# Designing a minibinder against an HK97 gp10 family phage protein

The target is an HK97 gp10 family phage protein.

Target sequence: MKEFKSFGAFATHLARLAATSEVVTHHIVDKAAEEIQKTAQGIIGDYQDAVGPYPAWEELAESTQAERSRLGYSENDPGYRDGKMQRSIERTVEGNEAVVGSNDPHLVWFDQGTPHQPPRPVMGPAALHSEGRVKAIIGATAFAWLAGRGWMRPRIKSS

Starting binder sequence: MDEEEREERRREHRERRRERREERRREYGVREFEIELEEDYVLEDEDDDDAVVYVDVDIRLDENGFVRLFGDIEIDV

Structure prediction before any mutation:
């Protein structure tokens, strides 16, 4: 049998890294997606909340309200203003991939606009504003995984 | 590993990453932006054995307005 003389501390360290790399990738993507989800929820929350003596942003045009009512949605429902659209923003993480967004029609037409309303982007800006924090997540996770735990197992927390 | 070998390994990594990115763009589309985050780490032992670890995260808005994230780790020995 061929000897594996290359099974020194370095080779053992690399084997441990390889064995845990998928868990680490999943963790990074999950935490990044969570950050984007939170940022998107914050964008909506800030824009919907009353500020000082001023009410929330203006109501939608009457024709838009009628169309939404015909589809079974309420444009001015207190539940809508109480964070229903924010709560509809979810994340799904599978392996090394994640998706952040909402299937709530209110958020979709709010974000993308309609023929009668300009778009009020949420998801794109959330990702762009999260870039710095995502970089920090990558760096912190990679450092914990690569450097200090070559002599101990990486500790990867699921979210 | 000498400097020329390290540069060649980086070129090969960038090419593999480009191919993955294009495949994902064909599958889900892309709107307005794509954020490409990459960190690489050189690991060395006292006997000049090397490995390069690449940690990539790509973030984009798909054609339906969802944010999609893709993470990839490569260990290049």
């Amino acid at each position: 049998m061929k000897e594996f003389k290359s099974f020194g501390a370095f080779a053992t360290h690399l084997a441990r890294l390889a064995a845990t790399s998928e868990v680490v990738t999943h963790h990074i993507v999950d935490k990044a997606a969570e950050e984007i989800q939170k940022t998107a929820q914050g964008i909506i929350g800030d824009y919907q909340d009353a500020v000082g003596p001023y009410p929330a942003w203006e109501e939608l045009a009457e024709s838009t309200q009628a169309e939404r009512s015909r589809l079974g949605y309420s444009e001015n429902d207190p539940g809508y203003r109480d964070g229903k659209m924010q709560r509809s923003i979810e994340r799904t993480v599978e392996g090394n991939e994640a998706v952040v967004g909402s299937n709530d029609p209110h958020l979709v037409w709010f974000d993308q606009g309609t023929p009668h309303q300009p778009p009020r982007p949420v998801m794109g800006p959330a990702a762009l504003h999260s870039e710095g924090r995502v970089k920090a997540i990558i760096g912190a996770t990679a450092f914990a995984w690569l450097a200090g735990r070559g002599w101990m197992r990486p500790r990867i927390k699921s979210s | 590993m000498d400097e020329e070998e390290r540069e060649e390994r980086r070129r090969e990594h960038r090419e593999r990453r480009r191919e993955r990115r294009e495949e994902r763009r064909r599958e889900y589309g892309v709107r307005e932006f794509e954020i490409e985050l990459e960190e690489d780490y050189v690991l060395e032992d006292e006997d000049d054995d090397d490995a390069v670890v690449y940690v990539d995260v790509d973030i984009r808005l798909d054609e339906n307005g969802f944010v999609r994230l893709f993470g990839d780790i490569e260990i290049d020995v």

All structures here are computed, and every binding outcome is a prediction from a modeled interface rather than a measurement.

## Mutant 1

I35V+Y41D+F66H is a poorer predicted binder than the starting design, which remains the template. On the binder's first strand, V35 keeps target E131 but no longer reaches L128, and D41 keeps target L146 but loses A142. On the third strand, H66 trades packing on target S102 for hydrogen bonds to its backbone and to N103. Those bonds may not make up for the lost hydrophobic cover, though the three effects cannot be separated.

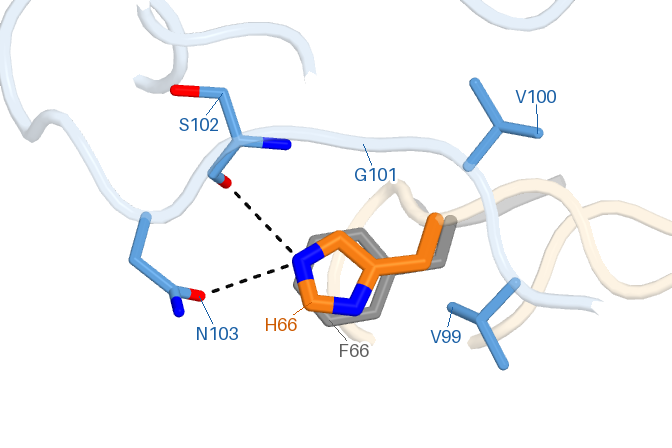
F66H beside target V99 and G101–N103, with the old side chain gray, the new one orange and target residues blue. Dashes in these pictures mark polar contacts in a single prediction; some don't hold up in repeat predictions, and the text doesn't count them.

## Mutant 2

L37N+V67L+L69Y+F70L gives a large predicted loss. Binder L37 lies along a target helix, touching E131, V134, K135 and I138; the polar N37 holds only K135 and I138. On the third strand, L67 loses target I36, while L70 adds N96 to its contact with E97. Y69 retains the leucine's partners, target A32, A33, I36 and A98, but a bulky phenol may suit that aliphatic pocket poorly.

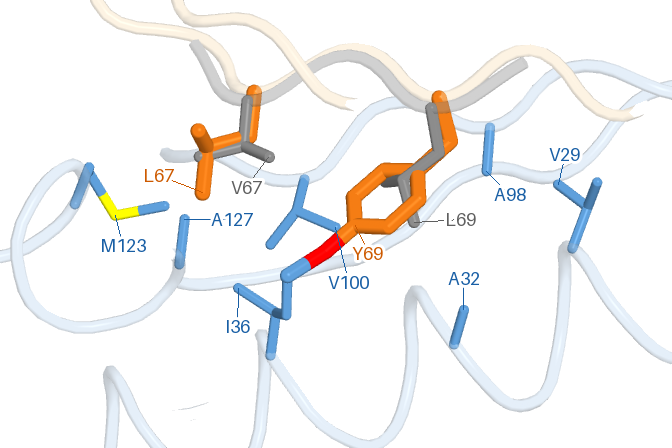
L69Y and V67L among target A32, I36, A98, V100, M123 and A127.

## Mutant 3

D45H+N64A+R68E leaves predicted affinity about where it was. Binder H45 rests on target F10 just as the aspartate did. With A64, a binder loop loses its backbone hydrogen bond to target Q112, and E68 only grazes target V99, where the arginine packed. Neither the loop bond nor a positive charge at 68 seems essential.

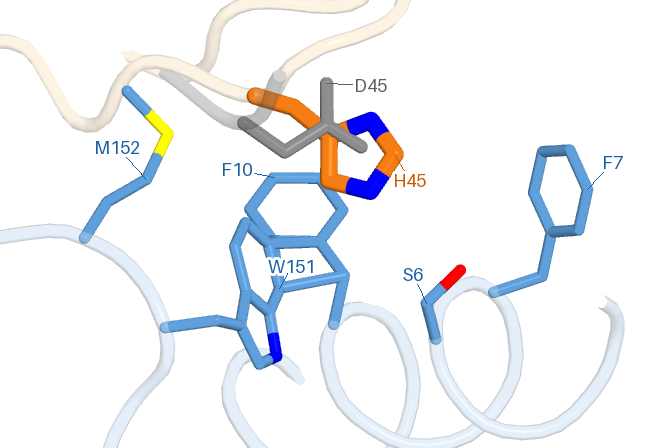
D45H near target F7, F10 and W151.

## Mutant 4

D48G+D49N+F66A+L69I comes out level with the template in the prediction. Binder position 48 has no lasting target contact either way, and N49 stays on target F10. A66 gives up most of the ring's packing over target V99, G101 and S102. I69 keeps the leucine's contacts and adds target V29, while binder Y28 gains a hydrogen bond to target E97. Gains and losses may cancel here.

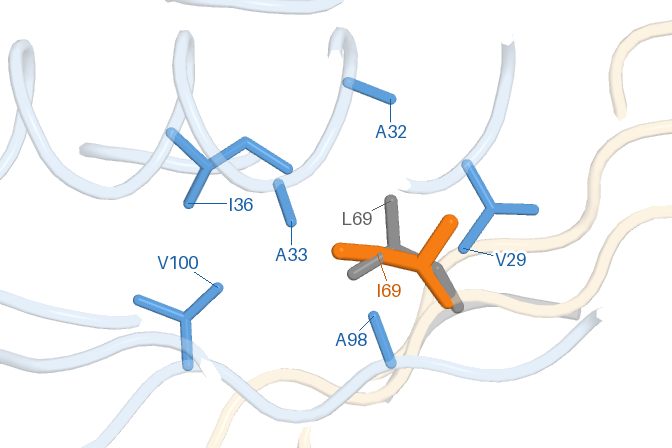
L69I with target V29, A32, A33, I36 and A98.

## Mutant 5

L37R+V67P+L69R is predicted to impair binding severely. The complex cannot be modeled with confidence, so only the old contacts can guide us. Arginines replace two leucines that lay on largely hydrophobic target surfaces. Proline also lacks an amide hydrogen, which could disrupt the backbone pairing of binder residue 67 with target V100. Any of these might be enough.

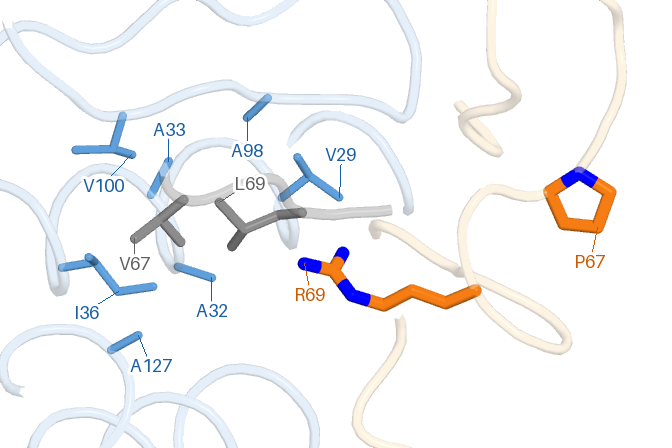
L69R and V67P laid onto the earlier design's pose, near target A32, I36, A98 and V100.

## Mutant 6

E39D+N64D+L69I makes no clear difference to predicted binding. The shorter binder D39 draws back from target I138, and D64 merely brushes target Q112, without the backbone hydrogen bond. I69 again picks up target V29, but that extra packing does not lift this combination above the template.

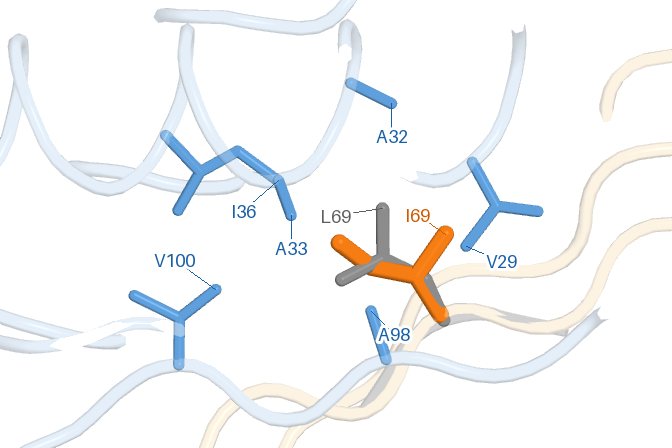
L69I facing target V29, A32, A33 and I36.

## Mutant 7

With Y28H+F66P+L69I, predicted affinity is essentially unchanged. Residue 28, on the binder's helix, skims target E97 before and after. P66 makes only glancing contact with target V99 and V100, again suggesting that the ring at 66 is dispensable. I69 reaches target V29 but loses A32, and binder D72 drops its hydrogen bond to target N96.

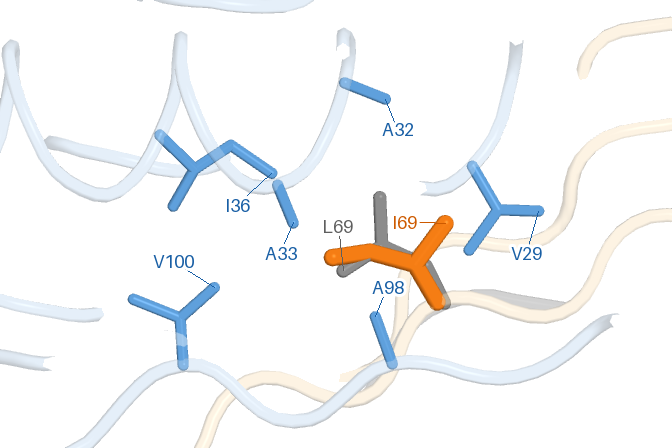
L69I alongside target V29, A33, I36 and A98.

## Mutant 8

R31H+L37M+Y41L+G71S is neutral in the prediction. Binder M37 preserves the leucine's contacts with target E131, V134, K135 and I138, as a flexible hydrophobe reasonably might. L41 loses target A142, as D41 did, but keeps a nonpolar side chain on L146. S71 retains the hydrogen bonds to target N96 and adds packing on T25, while H31 loses only a faint touch on target Q112.

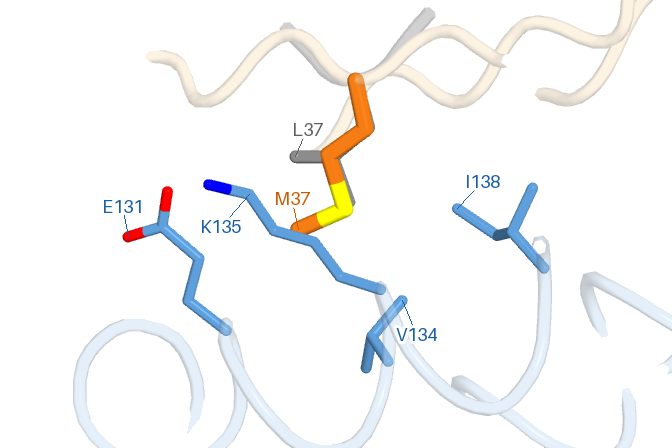
L37M against target E131, V134, K135 and I138.

## Mutant 9

I35Q+I59V+R68K brings neither a predicted gain nor a loss. Binder Q35 exchanges packing on target L128 and E131 for a hydrogen bond to the backbone of A127. On the second strand, the smaller V59 pulls away from target I36 and V134, while K68 still lies on target V99. A new salt bridge from binder E39 to target R155 may help offset the thinner packing.

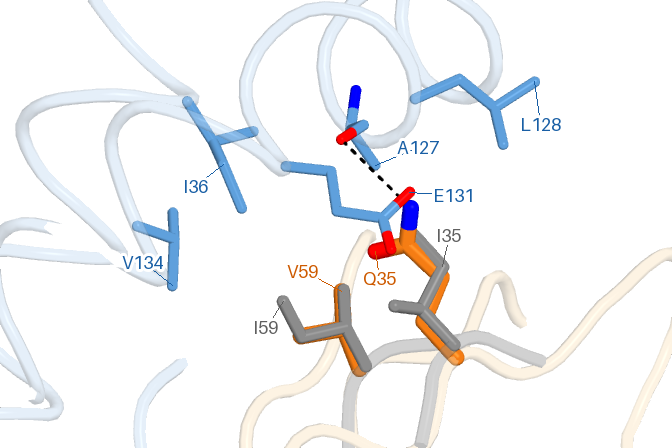
I35Q and I59V near target I36, A127, L128, E131 and V134.

## Mutant 10

Predicted affinity falls sharply with D49P+F66Y+L69R+I73L, and no reliable arrangement of the complex emerges. Proline may distort the binder's second strand near target F10, and L73 alters a side chain that sat among target S21, V24, T25 and W145. Y66 changes a position that has looked forgiving. L69R is shared with mutant 5, making a charge in the hydrophobic pocket the leading suspect, though it is never tested alone.

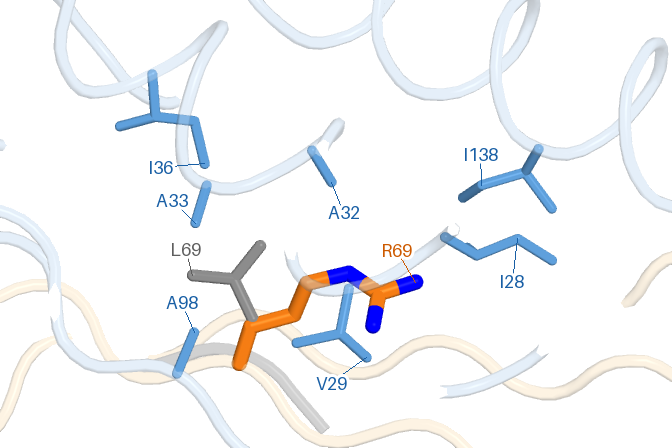
L69R with target I28, V29, A32, A33, I36 and I138.

## Mutant 11

V67L+R68F+F70H matches the template in predicted binding. Binder L67 loses target I36 but keeps M123, A127 and the backbone pairing with V100. F68 packs on target V99, and H70 adds a hydrogen bond to target E97. Since leucine at 67 is tolerated here, the large predicted loss in mutant 2 more likely involves N37 or Y69.

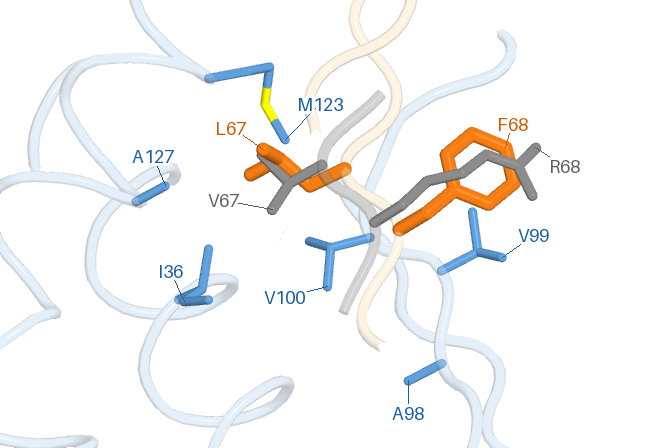
V67L and R68F beside target I36, V99, V100, M123 and A127.

## Mutant 12

E36N+E46A+L69I gives a predicted gain and becomes the new template. Binder positions 36 and 46 make no sustained target contact before or after. I69 adds target V29 to the leucine's contacts, and binder Y28 forms a hydrogen bond with target E97. Both features also appeared in the neutral mutant 4, so isoleucine cannot simply take the credit. Removing two negative charges from a very acidic binder may contribute, but the contacts do not settle it.

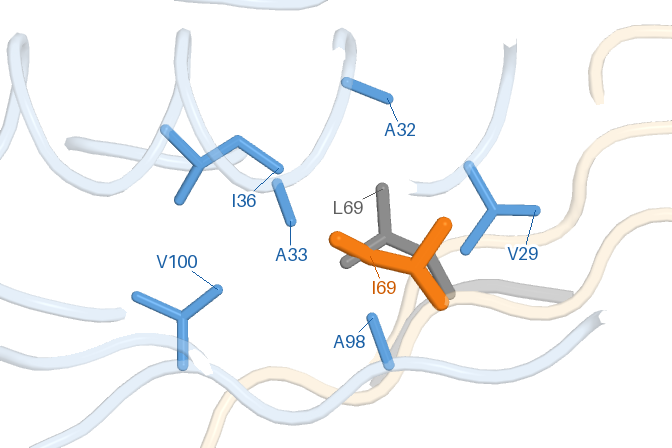
L69I amid target V29, A32, A33, I36 and A98.

## Mutant 13

R68G+I69L+I75K comes out behind the new template in the prediction. Returning binder residue 69 to leucine forfeits target V29. G68 loses the packing on target V99 and may loosen the strand, since glycine is a poor strand former. Binder I75 lay on target L17, A18 and W145, whereas K75 leaves that hydrophobic patch and only grazes L14. Each substitution removes packing, so the cost may be shared.

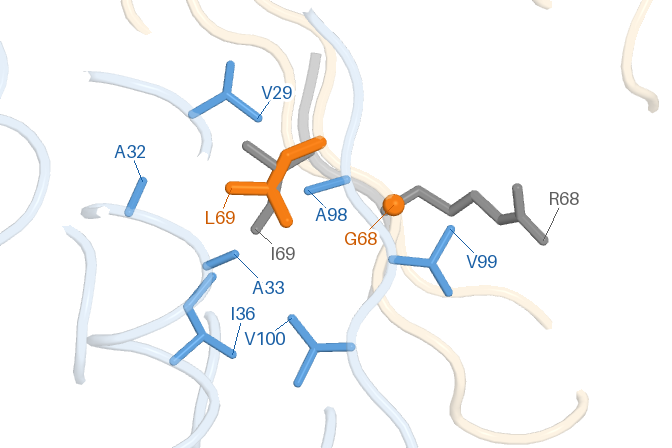
I69L and R68G near target V29, I36, A98 and V99.

## Mutant 14

E32R+A51D+D72I is predicted to impair binding. In a binder loop, R32 keeps the packing on target P53 and Y54 and adds a hydrogen bond to the P53 backbone. D51, however, loses the alanine's contact with target L14, a nonpolar partner ill suited to a carboxylate. I72 cannot make the aspartate's hydrogen bond to target N96. That bond also vanished in neutral mutants, so D51 is the likelier liability.

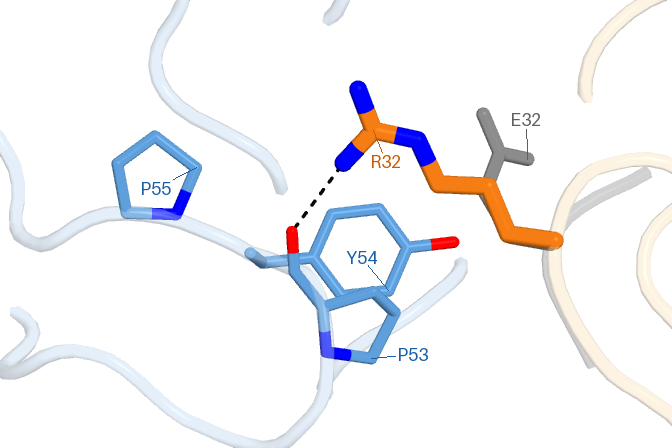
E32R next to target P53, Y54 and P55.

## Mutant 15

Predicted affinity falls with R31Y+Y41S+I59R+L61I, and the binder shifts on the target. Binder Y31, formerly a marginal position, now lies on target E131, V134, K135 and I138. R59 leaves target I36 and V134 to rest on A127 and form a salt bridge with E131, and I61 swaps target M123 for A127. S41 loses the tyrosine's packing on target A142, L146 and P154. The new contacts apparently do not repay those they displace.

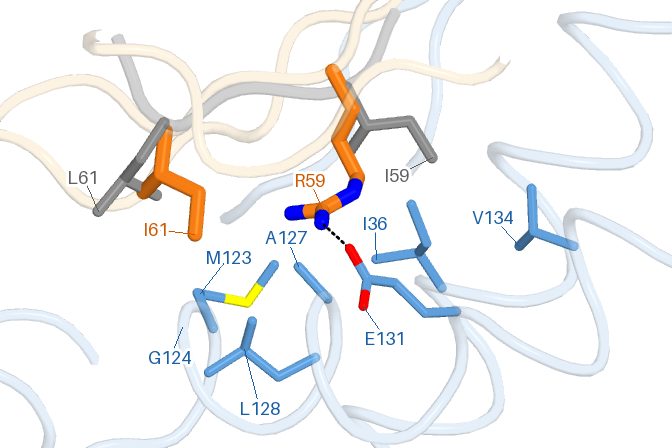
I59R and L61I with target I36, M123, G124, A127, E131 and V134.

## Mutant 16

R14E+I35L+D40E+D72E leaves predicted binding much the same, so mutant 12 stays the template. Binder L35 covers target L128 and E131 as the isoleucine did. Residue 14 on the binder's helix stays clear of the target, and E40 loses only fleeting contacts with the target's tail. E72 gives up the hydrogen bond to target N96, further evidence that it is optional.

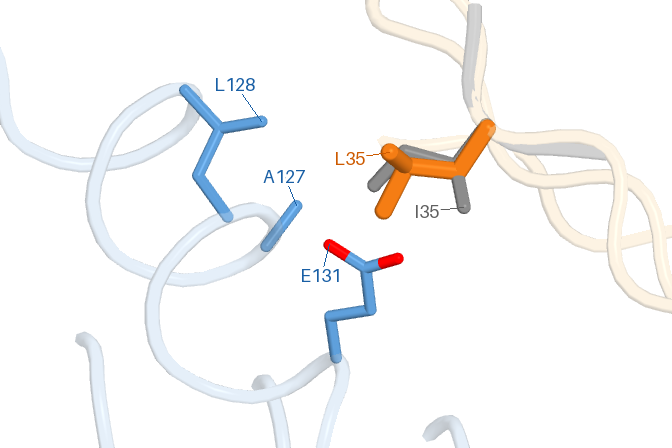
I35L beside target A127, L128 and E131.

## Mutant 17

R18E+V42I+V55I+E63K is a better predicted binder and is carried forward. Binder I55 packs on target I138 as the valine did, perhaps filling the space more snugly. I42 only brushes target R153, and neither E18 on the binder's helix nor K63 in its loop holds a target contact. Binder I75 even loses target W145. The contacts offer no clear explanation, and no substitution can be singled out.

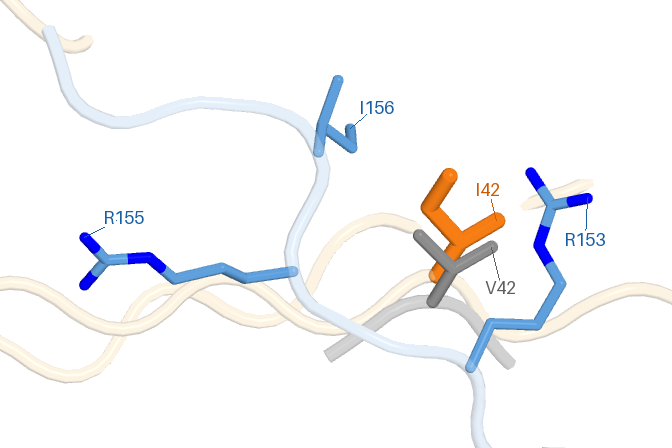
V42I near target R153, R155 and I156.

## The final design and what the target favors

Mutant 17 is the best design overall, with a confidently modeled interface and higher predicted affinity than the start. It carries R18E+E36N+V42I+E46A+V55I+E63K+L69I.

Final binder sequence: MDEEEREERRREHRERREERREERRREYGVREFEINLEEDYILEDADDDDAVVYIDVDIRLDKNGFVRIFGDIEIDV

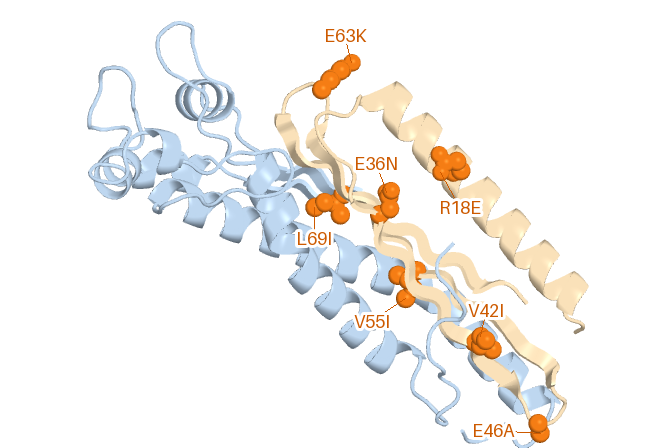
The whole final complex, with the target pale blue, the binder pale orange and side chains that differ from the start as orange spheres.

The predictions favor a binder that pairs a strand with the target's sheet and lays hydrophobic side chains on the neighboring helices. Binder residues 67, 69 and 71 make backbone hydrogen bonds to target V100, A98 and N96. Position 69 suits isoleucine or leucine, in the pocket around target A32, A33 and I36, and 67 accepts valine or leucine. Farther along, binder I73 and I75 cover the target helix running from L17 to T25.

On the other strands, the models favor leucine or methionine at binder 37, against target V134 and I138, and a sizable hydrophobe at 41, against target L146. They also favor keeping alanine at 51 by target L14, and aliphatic residues at 55 and 59, facing target I138 and I36. Binder F33, V53, V57 and L61 complete this nonpolar face, although their individual importance is untested. Binder positions 35, 64, 66 and 68 tolerate varied chemistry.

The substitutions to avoid, judging from combinations with predicted losses, are arginine or tyrosine at binder 69, proline at 67, glycine at 68, and polar or charged residues at 37, 41, 51, 59 and 75. In these models, an added hydrogen bond or salt bridge is no dependable replacement for hydrophobic packing.